# Substitutions in a nanobody against an arrestin-like protein

The target was an arrestin-like N-terminal domain-containing protein from unclassified Planctomycetota.

Target sequence: MAKLGIELNGNKTVFAPGEPVEGRIEWHLDANPTALELSLLWYTSGKGTRDVGLCGTHRVEHPGSFGSDNFRFTLPPGPYSFSGRLISLIWTLELTSTPGDETVRQEIVLSPTGKEITLPAISPMPSGQDEPS

Starting nanobody: EVQLQESGGGLVQAGGSLRLSCAASGSIAGFLRVGWYRQAPGKQREVVAVIRLSGSTSYVDSVKGRFTISRDNAKNTVYLQMNSLKPEDTAVYYCNVRYVGEPERKEWGKGTLVTVSS

Predicted starting complex, target first:
Amino acid sequence: MAKLGIELNGNKTVFAPGEPVEGRIEWHLDANPTALELSLLWYTSGKGTRDVGLCGTHRVEHPGSFGSDNFRFTLPPGPYSFSGRLISLIWTLELTSTPGDETVRQEIVLSPTGKEITLPAISPMPSGQDEPS
Amino acid sequence: EVQLQESGGGLVQAGGSLRLSCAASGSIAGFLRVGWYRQAPGKQREVVAVIRLSGSTSYVDSVKGRFTISRDNAKNTVYLQMNSLKPEDTAVYYCNVRYVGEPERKEWGKGTLVTVSS
């Protein structure tokens, strides 16, 4: 069966600014694609217009029906990932084949410390601020 | 949600040219990819050309060198310039978008008929 894969080195999914995002793409397809393209990008999800920022691309021309290839991206200073009730900013790797419709994605986190953060839920009154959740 | 409207189809003699347009109801700047597909009677829908967020393009071999996909983000429109048309290019042509972050979400236009007479 047709399959695309993204493997991050060390299964690392949380990064600080300037850190390399390294890994390998793999493919096992029914036919020879013209190209594979891996994009590192961020987007907003939730209310309003979806904003998108393209950080970089890694393209394999005439890759054959199966194979693998290494990639490396350098993350910019921002924007940082966050998860809010109304809007989230999500970093992702998205791998597509052409002319086929195959695609796979791998979310990552860009944070100031290289550790995952979760934004608190929006609260109109801070009546429970001293209780951790 | 984006609505897509194709235009520019019609009847043309072999060797002729047409320019298809795919007008979107909203911004196209953030689409992961936009593609032109076609479906001839009794056949499965097939990809013709793709333009990606990066600006890179890909074409099925049967149209390479004859067709050109392009985009105008200011007009929220994607084009397919079709030159040196052949009778085997006869089909209903559709545009399709793939959204960043939502690989299962696809939006299709209603299609525009291209008929190439010999």
């Amino acid at each position: 069966m047709a399959k695309l894969g993204i493997e991050l080195n060390g299964n690392k999914t949380v990064f600080a600014p300037g850190e390399p995002v390294e890994g390998r793409i793999e493919w096992h397809l029914d036919a020879n694609p013209t190209a594979l393209e891996l994009s590192l990008l961020w987007y907003t999800s939730g209310k309003g217009t979806r904003d998108v920022g393209l950080c970089g691309t890694h393209r394999v021309e005439h890759p054959g029906s199966f194979g693998s290839d290494n990639f490396r991206f350098t993350l910019p200073p921002g924007p940082y990932s966050f998860s809010g009730r109304l809007i989230s900013l999500i970093w992702t790797l998205e791998l597509t084949s052409t002319p086929g419709d195959e695609t796979v994605r791998q979310e990552i986190v860009l944070s100031p410390t290289g550790k995952e953060i979760t934004l608190p839920a929006i609260s109109p009154m801070p009546s429970g601020q001293d209780e951790p959740s | 949600e984006v609505q897509l409207q194709e235009s520019g189809g019609g009847l043309v003699q072999a060797g002729g040219s047409l320019r298809l347009s795919c007008a979107a109801s909203g911004s196209i700047a953030g689409f992961l990819r936009v593609g032109w597909y076609r479906q001839a009677p009794g056949k499965q829908r097939e990809v013709v050309a793709v333009i990606r967020l990066s600006g890179s393009t890909s074409y099925v071999d049967s149209v390479k060198g004859r067709f050109t996909i392009s985009r105008d983000n200011a007009k929220n429109t994607v084009y397919l310039q079709m030159n040196s048309l052949k009778p085997e290019d006869t089909a209903v042509y559709y545009c399709n978008v793939r959204y960043v972050g939502e690989p299962e979400r696809k939006e299709w236009g209603k299609g525009t008929l291209v008929t190439v007479s010999s």

All structures and binding effects were predicted computationally rather than measured.

## Step 1: R52A+R98T+G101L+P103L

In the starting design, the first reference, binder R52 and R98 formed salt bridges with target E37 and D101. The G101 backbone hydrogen-bonded to target E94, and P103 lay against target T103. With these substitutions, the nanobody was predicted to bind worse. No reliable pose emerged, although removing two arginines from an acidic surface was a plausible cause.

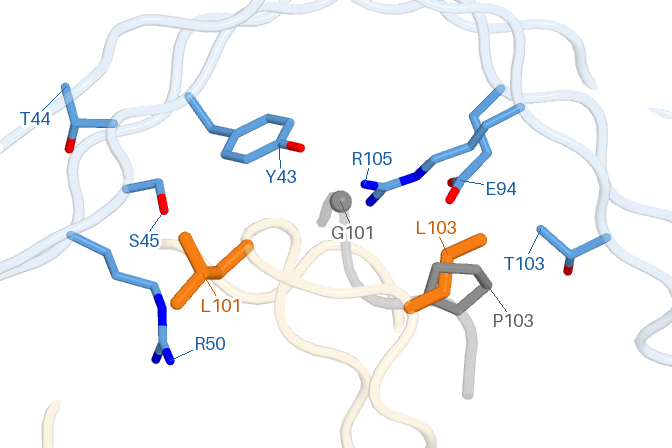
G101L and P103L are shown near target E94, T103 and R105, with old side chains gray, new ones orange and target residues blue. Throughout, dashed lines are the polar contacts of just the one model drawn; the text goes by what most predictions agree on, which may be fewer bonds.

## Step 2: L32Q+S54L+T57V+R98M

Binder L32 touched target T96, S54 and the T57 backbone hydrogen-bonded to target E37 and R59, and R98 paired with target D101. The computed effect was unfavorable. Q32 bonded to target E94 and the new leucine met target L54, but V57 and M98 made little contact. The lost polar interactions probably outweighed these gains.

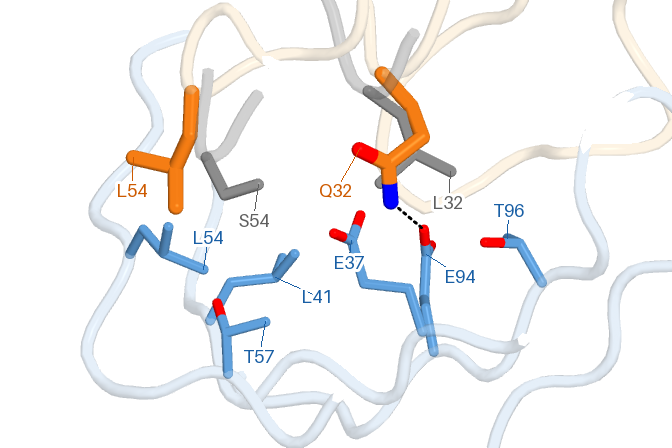
L32Q and S54L are shown with target E37, L54, E94 and T96.

## Step 3: L53P+R98M

Binder L53 rested on target L54, while R98 engaged both the backbone and side chain of target D101. Predicted binding went down. Both replacements only grazed those partners, suggesting that proline lacked the reach of leucine and methionine the charge of arginine.

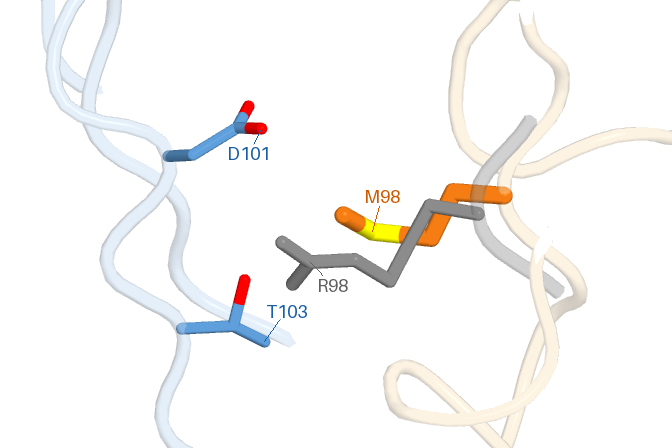
R98M is shown beside target D101 and T103.

## Step 4: L53Y+V100I

Binder L53 and V100 covered a hydrophobic patch formed by target L41, Y43, V52 and L54. The variant showed a predicted loss of affinity. Y53 added contact with target V52, but I100 no longer met target L41, and binder V50 left target T98. The larger side chains may have disturbed the fit.

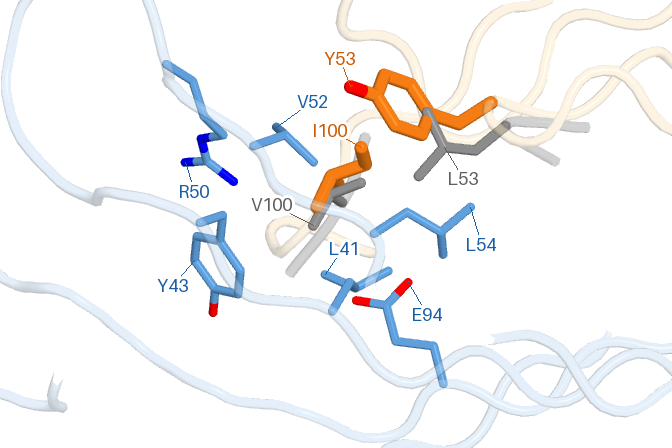
V100I and L53Y are shown with target L41, Y43, V52 and L54.

## Step 5: R52S+S54F+T57E+V100Y

Binder R52 and S54 engaged target E37, the T57 backbone bonded to target R59, and V100 occupied the hydrophobic patch. With these changes, the nanobody was expected to bind far worse. It could not be placed reliably, so lost bonds to target E37 and crowding by the aromatic rings remained conjectures.

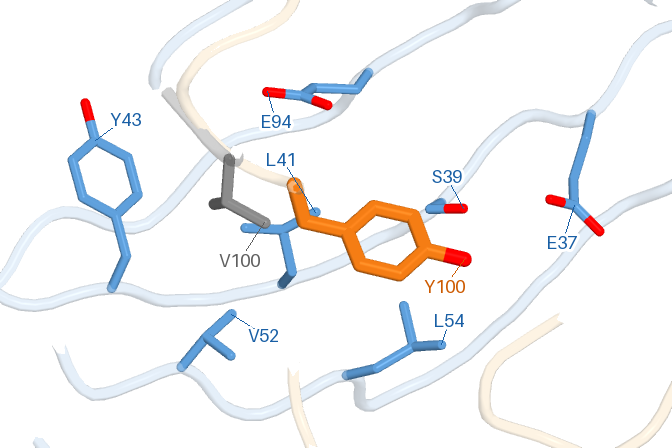
V100Y is shown with target L41, Y43 and V52.

## Step 6: R33S+L53I+E102R+P103K

Binder R33 paired with target D101 and bonded to the backbone of target S97 and G100. L53 and P103 touched target L54 and T103, while E102 grazed target R50. The modelled effect was favorable, and the variant became the reference.

The pose shifted. R102 formed a salt bridge with target E107, touched target I90 and made a backbone hydrogen bond to target Y43. I53 met target V52, and binder R52 now paired with target D101. S33 and K103 had no stable partners. The charge reversal at 102 may have supplied a new anchor, but its contribution was not isolated.

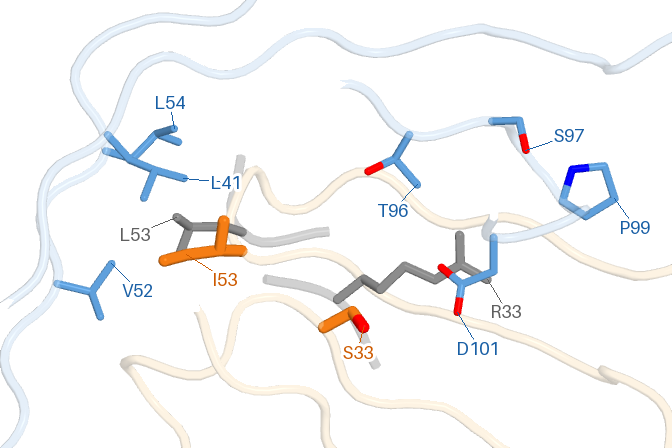
R33S and L53I are shown with target V52, L54, S97 and D101.

## Step 7: L32K+V50R+R52N+S54R

Binder L32 touched target E94, V50 had no stable partner, R52 engaged target T96, S97, T98 and D101, and S54 bonded to target E37. Predicted binding fell sharply. Binder K32 and R50 formed salt bridges with target E94 and D101, yet N52 made little contact and positions 54 and 56 lost their bonds to target E37. The added charge pairs apparently could not replace this network.

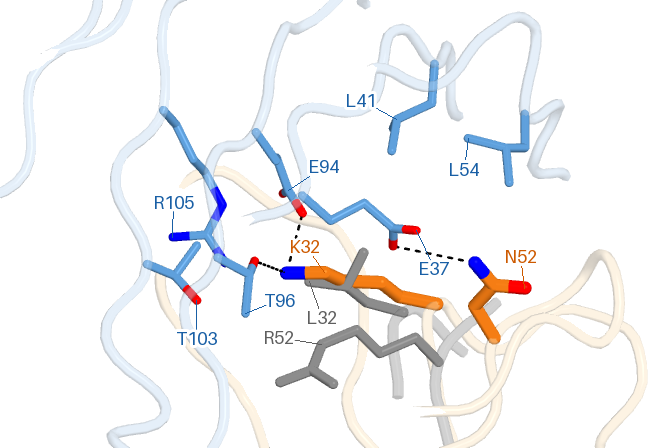
R52N and L32K are shown with target E37, L54, E94 and T96.

## Step 8: L32K+E104Y

Binder L32 lay against target E94, and E104 paired with target R105. The variant showed a large predicted loss of affinity. K32 again formed a salt bridge with target E94, while Y104 found no lasting contact. The lost pairing with target R105, or the cost of stripping water from a lysine, could have been responsible.

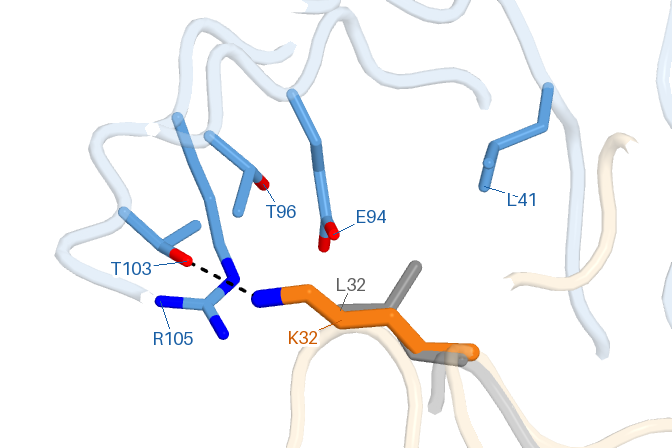
L32K is shown with target E94, T96 and T103.

## Step 9: L32G+S58D

Binder L32 and S58 rested on target E94 and T98. With both replaced, the nanobody was predicted to bind better and became the reference. D58 formed a salt bridge with target R59 and a hydrogen bond with target T98, while G32 made no stable contact. Binder R52 and R98 both lost their salt bridges to target D101. The new charge pair may have compensated, or the room left by glycine may have eased the fit.

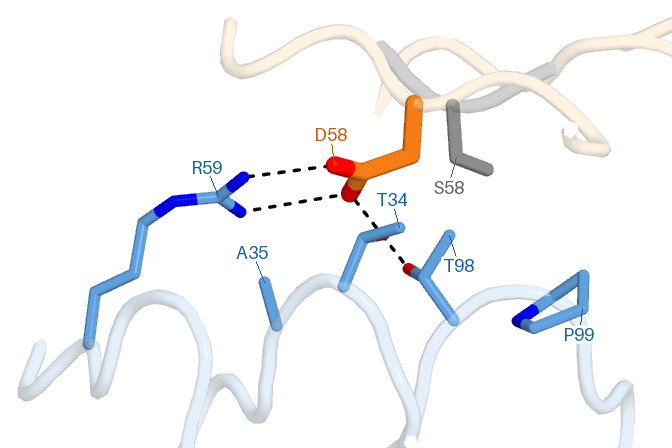
S58D is shown with target T34, R59, T98 and P99.

## Step 10: S54E+D58L

Binder S54 bonded to target E37 and touched target T57, while D58 engaged target R59 and T98. The computed effect was strongly unfavorable, and no dependable pose was obtained. Judging from the reference, E54 would have faced a like charge at target E37, and L58 could not have kept the salt bridge.

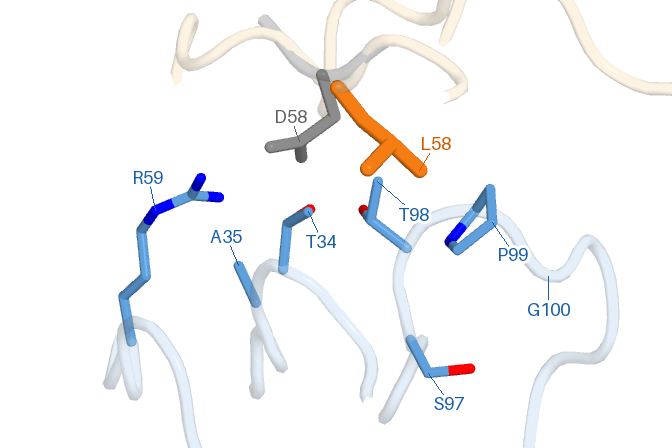
D58L is overlaid on the reference pose near target T34, R59 and T98.

## Step 11: G30F+S56G+Y59V+E104D

Binder G30 and Y59 grazed target V52 and T98, S56 bonded to target E37, and E104 paired with target R105. Predicted binding declined. F30 settled against target V52, but V59 made only marginal contact, and G56 and D104 had no stable partners. The added packing probably did not offset the polar losses.

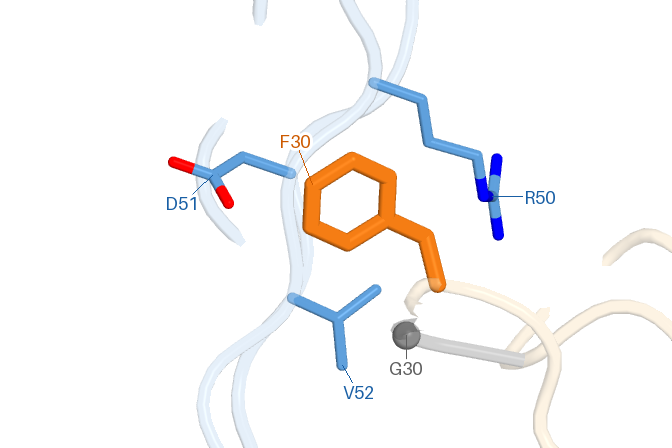
G30F is shown beside target R50, D51 and V52.

## Step 12: R52L+E104D

Binder R52 touched target E37 and hydrogen-bonded to target T96, S97 and T98, close to the like charge of target R59. E104 paired with target R105. The variant gained predicted affinity and became the reference.

L52 packed against target E37 and T98, binder V50 met target T98 and P99, and S33 bonded to target D101. D104 only brushed target R105. Leucine may have relieved repulsion and let its neighbors settle closer, although neither substitution was tested alone.

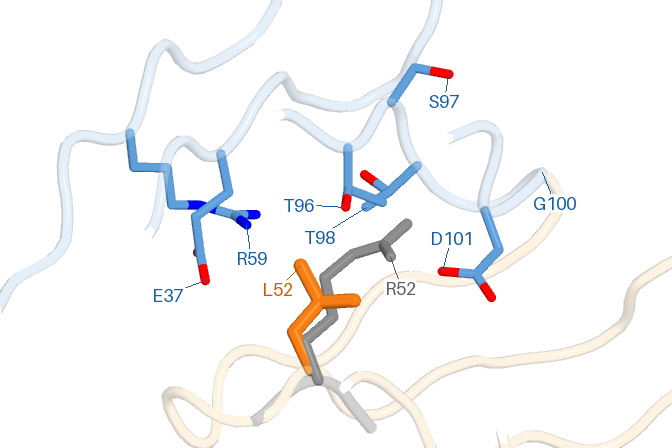
R52L is shown with target E37, R59, T96 and T98.

## Step 13: G30F+L52H+D58I+R102I

Binder G30 grazed target V52, L52 touched target E37 and T98, D58 paired with target R59, and the R102 backbone bonded to target R105. With these substitutions, much weaker binding was expected. F30 met target V52 and H52 bonded to target S39, but I58 offered only packing and I102 little contact. Binder S33 and V50 also lost their partners, suggesting a poorer fit around target T98 to D101.

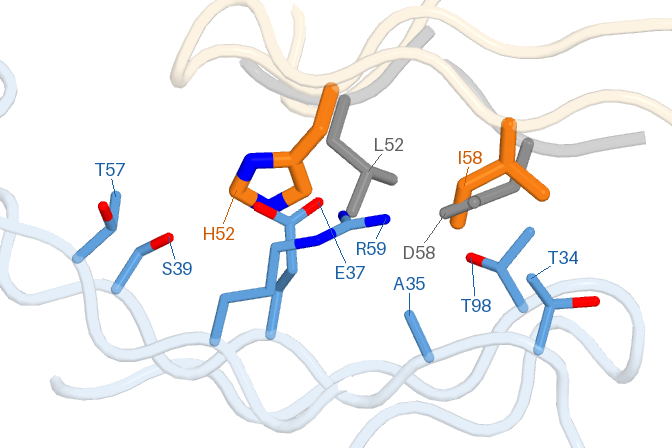
D58I and L52H are shown with target E37, S39, R59 and T98.

## Step 14: S54P+Y99Q+V100Y+G101E

Binder S54 and the G101 backbone bonded to target E37 and E94. Y99 lay against target R50, and V100 against target L41 and Y43. The modelled effect was strongly unfavorable. No trustworthy pose was available to explain it, but proline lacks the serine hydroxyl, tyrosine may have been too bulky, and E101 may have repelled target E94.

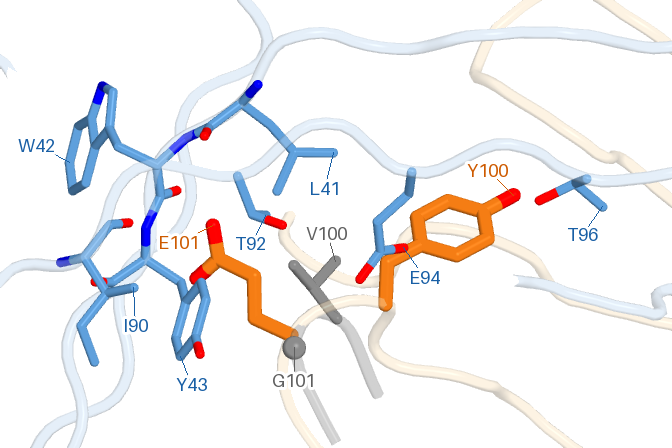
V100Y and G101E are overlaid on the reference pose near target L41, Y43 and E94.

## Step 15: I53M+S56H+D58S+R102E

Binder I53 touched target L54, S56 bonded to target E37, D58 engaged target R59 and T98, and the R102 backbone bonded to target R105. Predicted binding stayed about level, and the reference was retained.

M53 covered target V52 and L54, H56 leaned on target R59, and S58 kept the hydrogen bond to target T98. E102 preserved the backbone bond and paired with target R50. These gains plausibly balanced the polar contacts lost at binder positions 56 and 58.

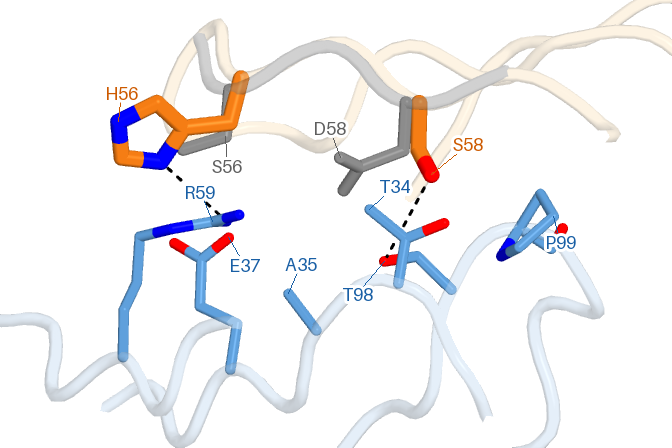
D58S and S56H are shown with target E37, R59, T98 and P99.

## Step 16: L52K+G101K

Binder L52 rested on target E37 and T98, and the G101 backbone bonded to target E94. The variant showed a large loss of predicted affinity. K52 bonded to target T96 and T98 but returned a positive charge near target R59, while binder S33 and V50 lost their contacts. The K101 backbone bonded to target R105 instead. Renewed repulsion and the loss of a flexible glycine may both have contributed.

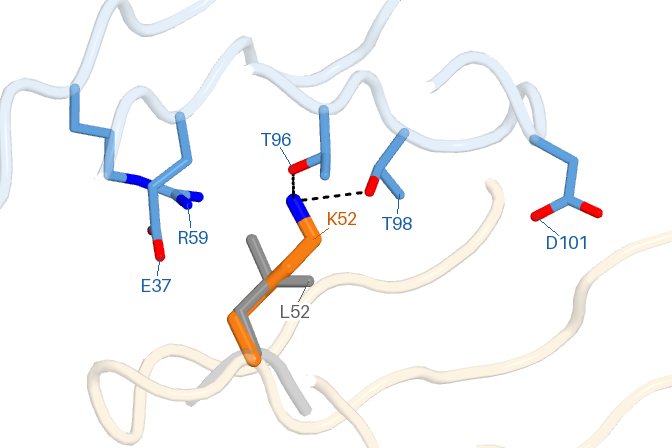
L52K is shown with target E37, R59, T96 and T98.

## Final design and target preferences

The best design came from step 12 and carried L32G+R33S+R52L+L53I+S58D+E102R+P103K+E104D. It was predicted to bind far better than the start, with a confidently modelled interface.

Final sequence: EVQLQESGGGLVQAGGSLRLSCAASGSIAGFGSVGWYRQAPGKQREVVAVILISGSTDYVDSVKGRFTISRDNAKNTVYLQMNSLKPEDTAVYYCNVRYVGRKDRKEWGKGTLVTVSS

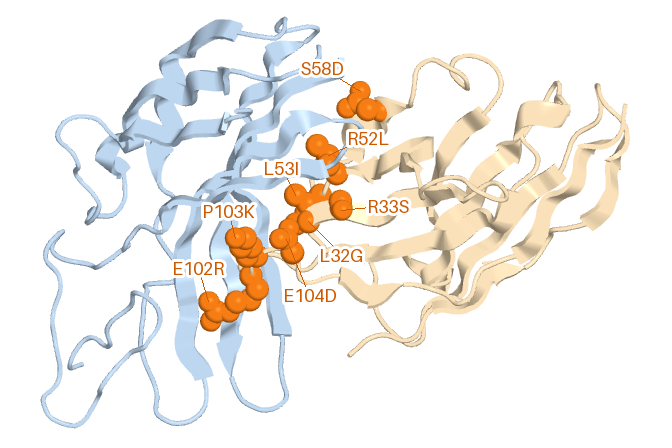
The final complex is shown with the target pale blue, the binder pale orange and the substituted side chains as orange spheres.

Because substitutions came in groups, preferences at single positions remained inferences. In CDR2, the predictions favored aliphatic V50, L52 and I53 against target T98, P99, E37 and L54, with S54 and S56 hydrogen-bonding to target E37. Position 58 suited a small polar residue that bonded to target T98, with aspartate also pairing with target R59. Nearby, framework V47 covered target P99, and S33 in CDR1 bonded to target D101.

In CDR3, they favored R98 against acidic target E94 and D101, Y99 against target R50, a compact V100 on target L41 and Y43, and G101 with its backbone bonded to target E94. Position 102 tolerated either charge.

The predictions argued against combinations that replaced binder S54, R98 or G101, enlarged V100, put lysine at 32 or 52, or made 58 hydrophobic. New salt bridges did not ensure better predicted binding when existing hydrogen bonds and packing were lost.